# Fitting an antibody to a response regulator

A phenylalanine sits just after a proline in a loop of this Desulfobacterales response regulator, beside a helix bearing further aromatic rings and a pair of arginines. This surface is the site for an antibody Fv.

Target sequence: MRLNLLIVESDNFFRKNLARRLPDEKNWRVLFAGHLIEAIKIVKRENIDVVLLGLKDLKKEGLMILKEVKNIRPLTEIITINSSDQIDLSIEGMKLGAFDDFIVPFDLESLVRRIREAHQKKKRLKKQKR

Starting Fv: VH: EVQLQQSGAELVKPGASVKLSCTASGFTITNYYMHWVKQRPEQGLEWIGRINPSNGKTKYDPKFQGKATITADTSSNSAYLQLSSLTSEDTAVYYCSRTANFQPPDYWGQGTLVTVSA VL: DIQMTQSPSSLSASLGGKVTITCKASQDIKELLAWYQHKPGKGPRLLIHYASRLQPGIPSRFSGSGSGRDYSFSISNLEPEDIATYYCLQDYSGYTFGGGTKLEIK

Every structure and binding effect described here is predicted, not measured. Binder residues are marked VH or VL and numbered sequentially along each chain; unmarked residues belong to the target. Each candidate is built from, and compared with, the best design so far.

## 1. VH N101D and VH F102I

In CDR-H3, VH N101 packs against P105 and F106 and hydrogen-bonds to the F106 backbone. VH F102 nestles among F14, N17, L18, R21, F106 and L108. If you tried aspartate and isoleucine here, what would you anticipate?

A large decline in predicted binding, with no reliable placement of the antibody. Burying a charge and shrinking the ring could each be costly.

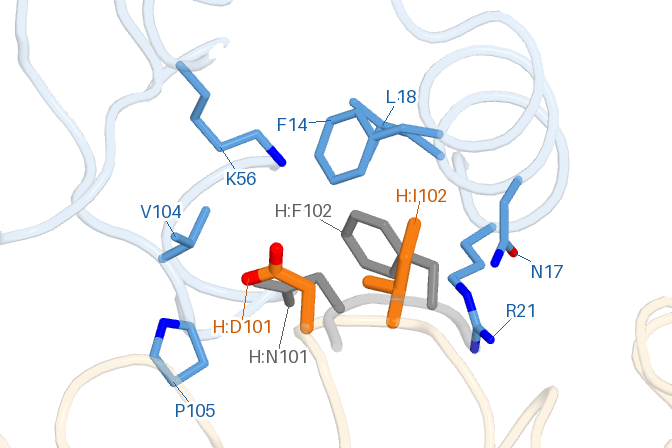
VH N101D and VH F102I near target F14, R21 and P105, with old side chains gray, new ones orange and target residues blue. These views use one predicted model apiece and draw its polar contacts as dashes; some don't hold up in repeat predictions, and the text doesn't count them.

## 2. VH T30N and VH F102E

VH T30, in CDR-H1, hydrogen-bonds to S84, while VH F102 fills its largely hydrophobic pocket. Do asparagine and glutamate, respectively, favour or disfavour binding?

They strongly disfavour predicted binding, and no trustworthy complex emerges. A carboxylate probably suits that pocket poorly, though the changes are not separated.

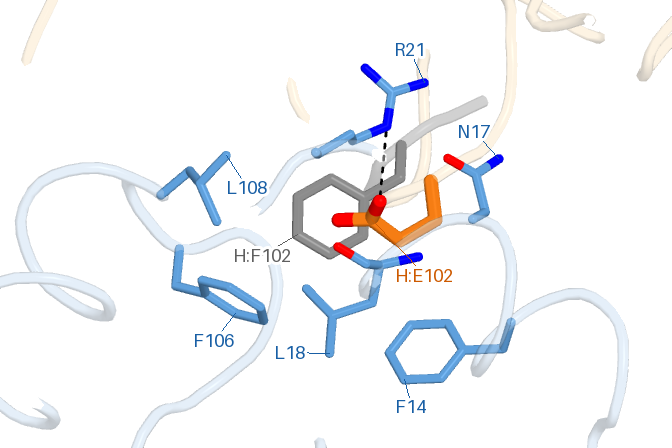
VH F102E among target F14, L18, R21 and F106.

## 3. VH Y33F

VH Y33, in CDR-H1, rests on P105 and hydrogen-bonds to the F106 backbone. What verdict would you give removing its hydroxyl?

Favourable: predicted binding goes up, and the change is kept. The hydrogen bond disappears, but the ring now packs against both P105 and F106. Nonpolar contact seems worth more here than a hydroxyl that must shed water to bind.

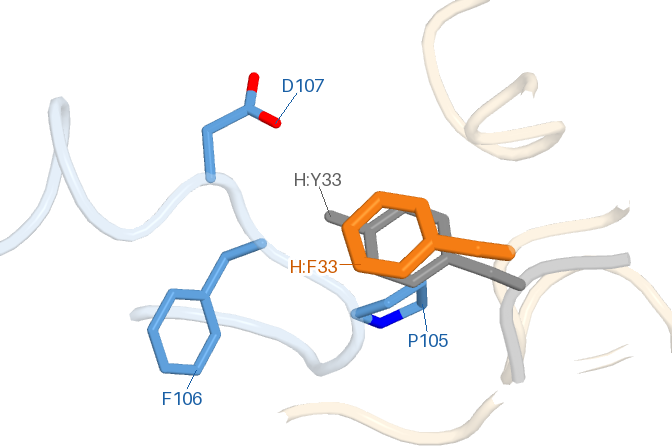
VH Y33F beside target P105, F106 and D107.

## 4. VH N101V

VH N101 both packs on the target's loop and bonds to its backbone. What would you anticipate from valine?

A decline in predicted binding. Valine touches V104 and P105 but loses both the packing and the hydrogen bond with F106. The position appears to need a polar group as well as bulk.

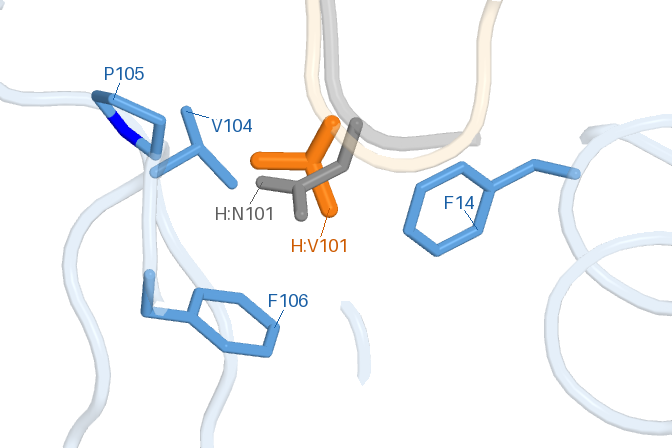
VH N101V near target F14, V104, P105 and F106.

## 5. VH Y32D

VH Y32, in CDR-H1, only grazes P105. Does aspartate favour or disfavour binding?

It disfavours predicted binding. Aspartate grazes P105 too, so direct contacts explain little. However, VH N101 loses its packing on F106 and VH F102 its packing on L108, despite a new backbone bond to R21. The tyrosine may help position CDR-H3.

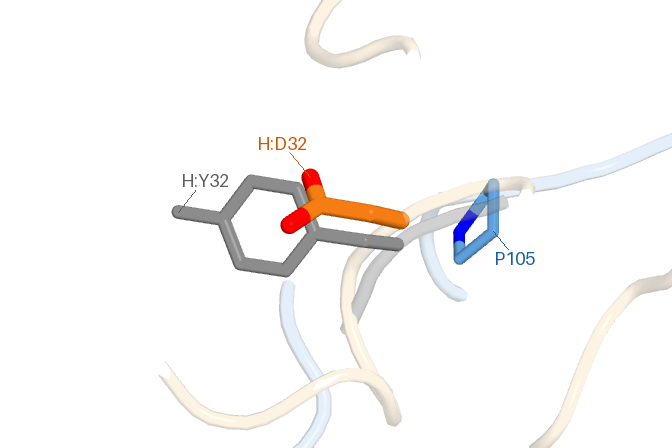
VH Y32D beside target P105.

## 6. VH S54K and VL Y50L

VH S54, in CDR-H2, makes no lasting contact. VL Y50, in CDR-L2, packs on F13 and R20 and hydrogen-bonds to R20. What is your verdict on lysine and leucine, respectively?

Favourable: predicted binding rises, and both are carried forward. The lysine reaches I103, packing against it and bonding to the I103 and V104 backbone. The leucine lies against F13 and N17, while VL L32 picks up R20. Longer reach or better packing could be responsible.

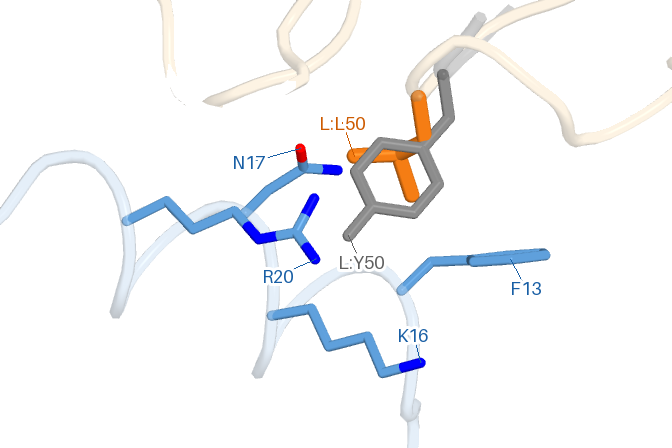
VL Y50L near target F13, K16, N17 and R20.

## 7. VH Y32G and VH R50Y

VH Y32 brushes P105, and VH R50, in CDR-H2, forms a salt bridge with D107. What would you anticipate from glycine and tyrosine in their places?

A large predicted decline. Glycine remains marginal, and the new tyrosine finds no stable partner. VH N52 also loses its bond to the P105 backbone, and VH K59 its salt bridge with E109. Lost charge pairing and a looser CDR-H1 may both contribute.

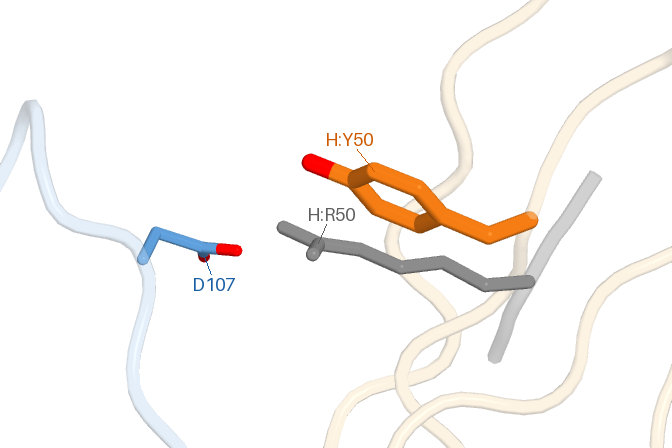
VH R50Y beside target D107.

## 8. VH N31K

VH N31, in CDR-H1, hydrogen-bonds to S84. Does lysine favour or disfavour binding?

It does neither in the prediction, and is not kept. The lysine only skims S84, D85 and P105. Elsewhere, VH K57 gains contact with D107 and VH K54 loses its V104 bond. The S84 hydrogen bond seems dispensable.

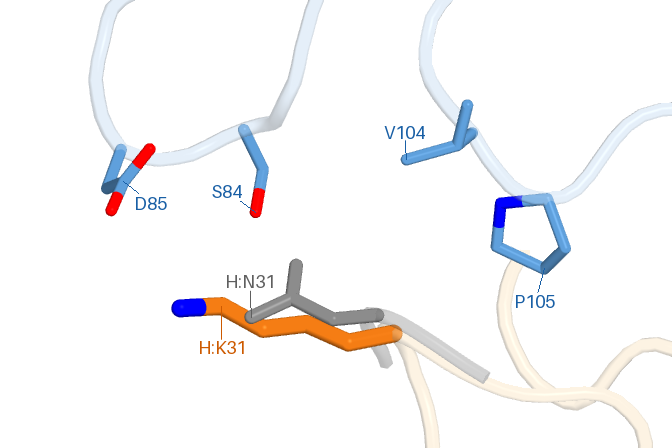
VH N31K near target S84, D85, V104 and P105.

## 9. VH F102Q

VH F102 fills the pocket between helix and loop, its backbone bonding to N17 and R21. What verdict would you give glutamine?

Very unfavourable: predicted binding falls sharply. Glutamine still touches F14, N17, L18 and R21, and hydrogen-bonds to R21, but no longer packs on F106 or L108. Together with the isoleucine and glutamate candidates, this suggests that the pocket needs a large nonpolar ring.

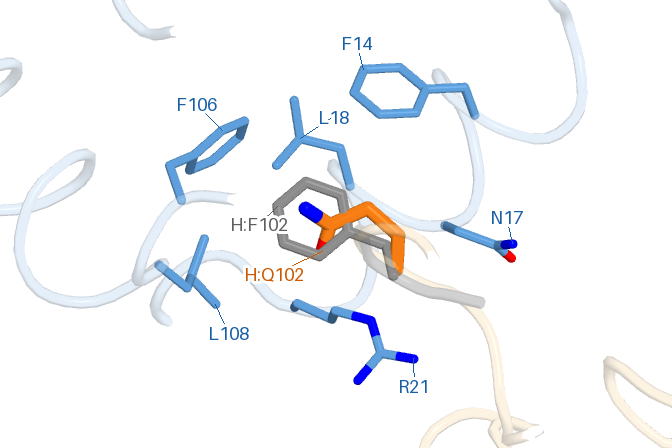
VH F102Q among target F14, L18, R21, F106 and L108.

## 10. VL L32Y and VL R53Y

VL L32, in CDR-L1, packs on R20 and R21. VL R53, in CDR-L2, touches F13 but lies near the similarly charged K16. What would you anticipate from tyrosine at both?

A decline in predicted binding. VL Y32 bonds to the N17 and R21 backbone, and VL Y53 to K16. Yet VH F102 loses its backbone bond to N17, and VL L50 its packing there. The rings may disturb neighbours that already fit.

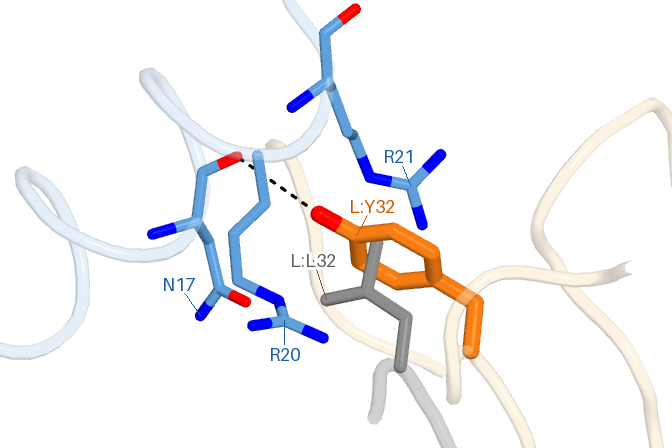
VL L32Y beside target N17, R20 and R21.

## 11. VL K30H and VL D91W

VL K30, in CDR-L1, pairs with D24. VL D91, in CDR-L3, holds R21 through a salt bridge and a backbone hydrogen bond. Do histidine and tryptophan, respectively, favour or disfavour binding?

They strongly disfavour predicted binding, leaving no dependable model of the complex. Both changes remove complementary charges, and tryptophan may also crowd R21.

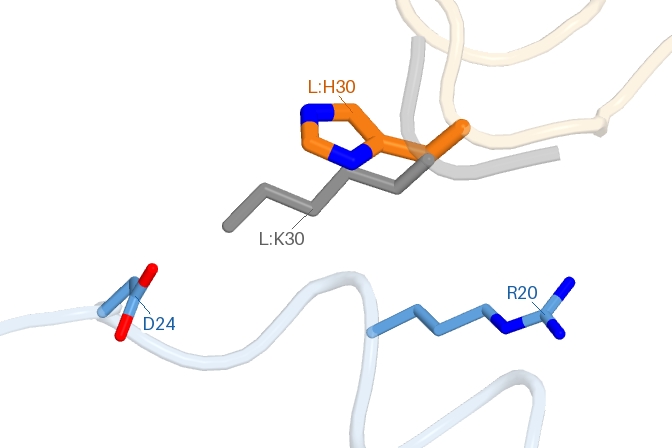
VL K30H near target R20 and D24.

## 12. VH N31K and VL R53I

VH N31 bonds to S84, and VL R53 touches F13 close to K16. What verdict would you give lysine and isoleucine together?

Favourable: predicted binding goes up, and both stay. The lysine now forms a salt bridge with D85. Isoleucine keeps the F13 contact without repelling K16, which VL L50 now touches. Since VH N31K alone was neutral, the gain probably depends on VL R53I, by itself or in combination.

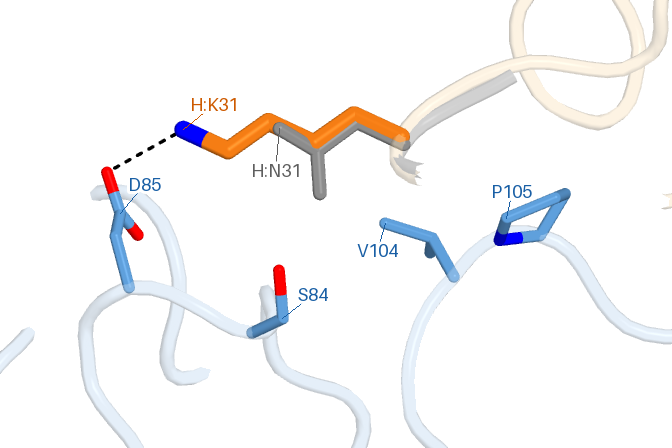
VH N31K beside target S84, D85, V104 and P105.

## 13. VH N101Q and VL L50N

VH N101 packs on P105 and F106 and bonds to the F106 backbone. VL L50 lies against F13, K16 and N17. What would you anticipate from glutamine and asparagine, respectively?

An improvement in predicted binding, so both are adopted. Glutamine preserves the old contacts and extends to F14 and V104. Asparagine stays on F13 and hydrogen-bonds to N17. These gains apparently outweigh losses elsewhere, including a VH K59 salt bridge with D107, though neither change is tested alone.

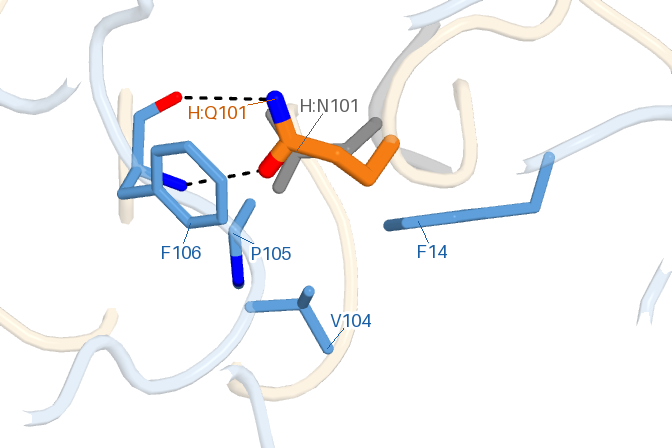
VH N101Q among target F14, V104, P105 and F106.

## 14. VH N52I

VH N52, in CDR-H2, hydrogen-bonds to the P105 backbone. Does isoleucine favour or disfavour binding?

Neither: predicted binding is about level, and asparagine stays. Isoleucine trades the bond for packing on F106, and VH K59 regains D107. The exchange seems roughly even.

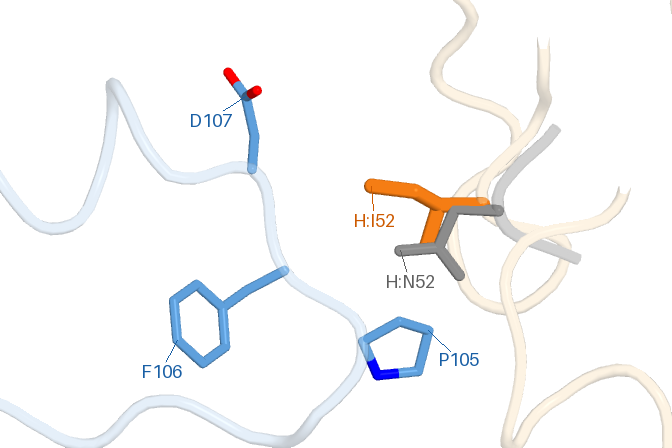
VH N52I near target P105, F106 and D107.

## 15. VH Y32R and VH Q101A

VH Y32 skims P105. VH Q101 spans F14, V104, P105 and F106 and bonds to the F106 backbone. What is your verdict on arginine and alanine, respectively?

Very unfavourable: predicted binding drops steeply. Arginine stays peripheral, while alanine retains only F14 and V104. Losing the F106 bond echoes the valine result, but replacing VH Y32 was also costly alone, so both may matter.

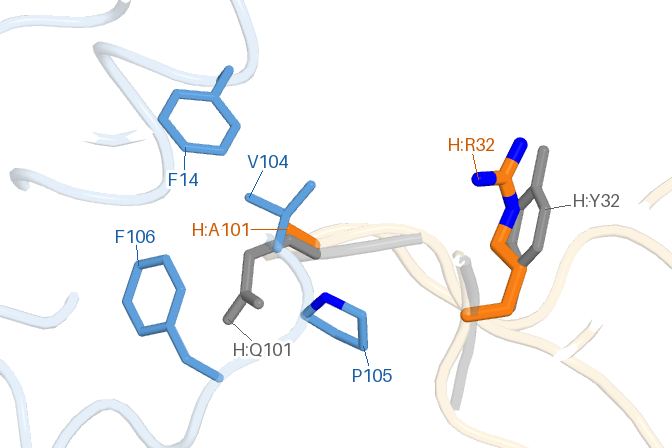
VH Y32R and VH Q101A near target F14, V104, P105 and F106.

## What the target wants

The best design overall is candidate 13, predicted to bind far better than the start, with a confidently modelled interface. Relative to the start, it carries VH N31K, Y33F, S54K and N101Q, plus VL Y50N and R53I.

Its sequence: VH: EVQLQQSGAELVKPGASVKLSCTASGFTITKYFMHWVKQRPEQGLEWIGRINPKNGKTKYDPKFQGKATITADTSSNSAYLQLSSLTSEDTAVYYCSRTAQFQPPDYWGQGTLVTVSA VL: DIQMTQSPSSLSASLGGKVTITCKASQDIKELLAWYQHKPGKGPRLLIHNASILQPGIPSRFSGSGSGRDYSFSISNLEPEDIATYYCLQDYSGYTFGGGTKLEIK

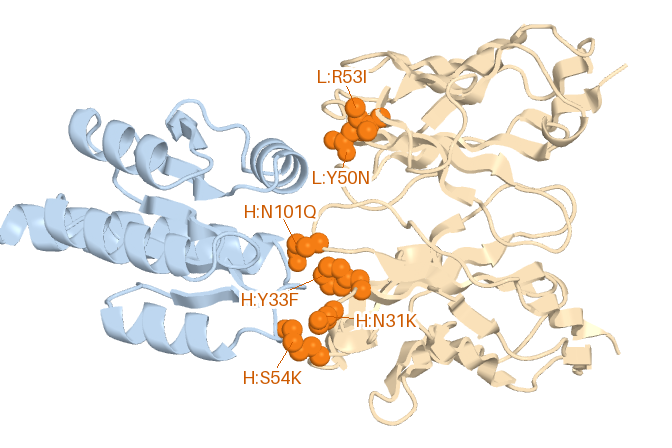
The whole final complex, with the target pale blue, the binder pale orange and changed side chains as orange spheres.

At the centre, the predictions favour phenylalanine at VH 102 for the pocket lined by F14, L18, F106 and L108, and another at VH 33 against P105 and F106. VH 101 does best with a neutral amide that bonds to the F106 backbone.

Around that core, the favoured design matches charges: VH K31 with D85, VH R50 with D107, VH K59 with E109, VL K30 with D24, VL E31 with R20 and VL D91 with R21. It also sets VH K54 against I103, and VL N50 and VL I53 against F13. Much of this support comes from paired changes or modelled contacts alone.

The predictions argue against polar or smaller residues at VH 102, losing the amide at VH 101, and replacing VH Y32 despite its slight contact. More tentatively, they discourage a positive charge beside K16, extra bulk at VL 32, and giving up the salt bridges to D107, D24 and R21.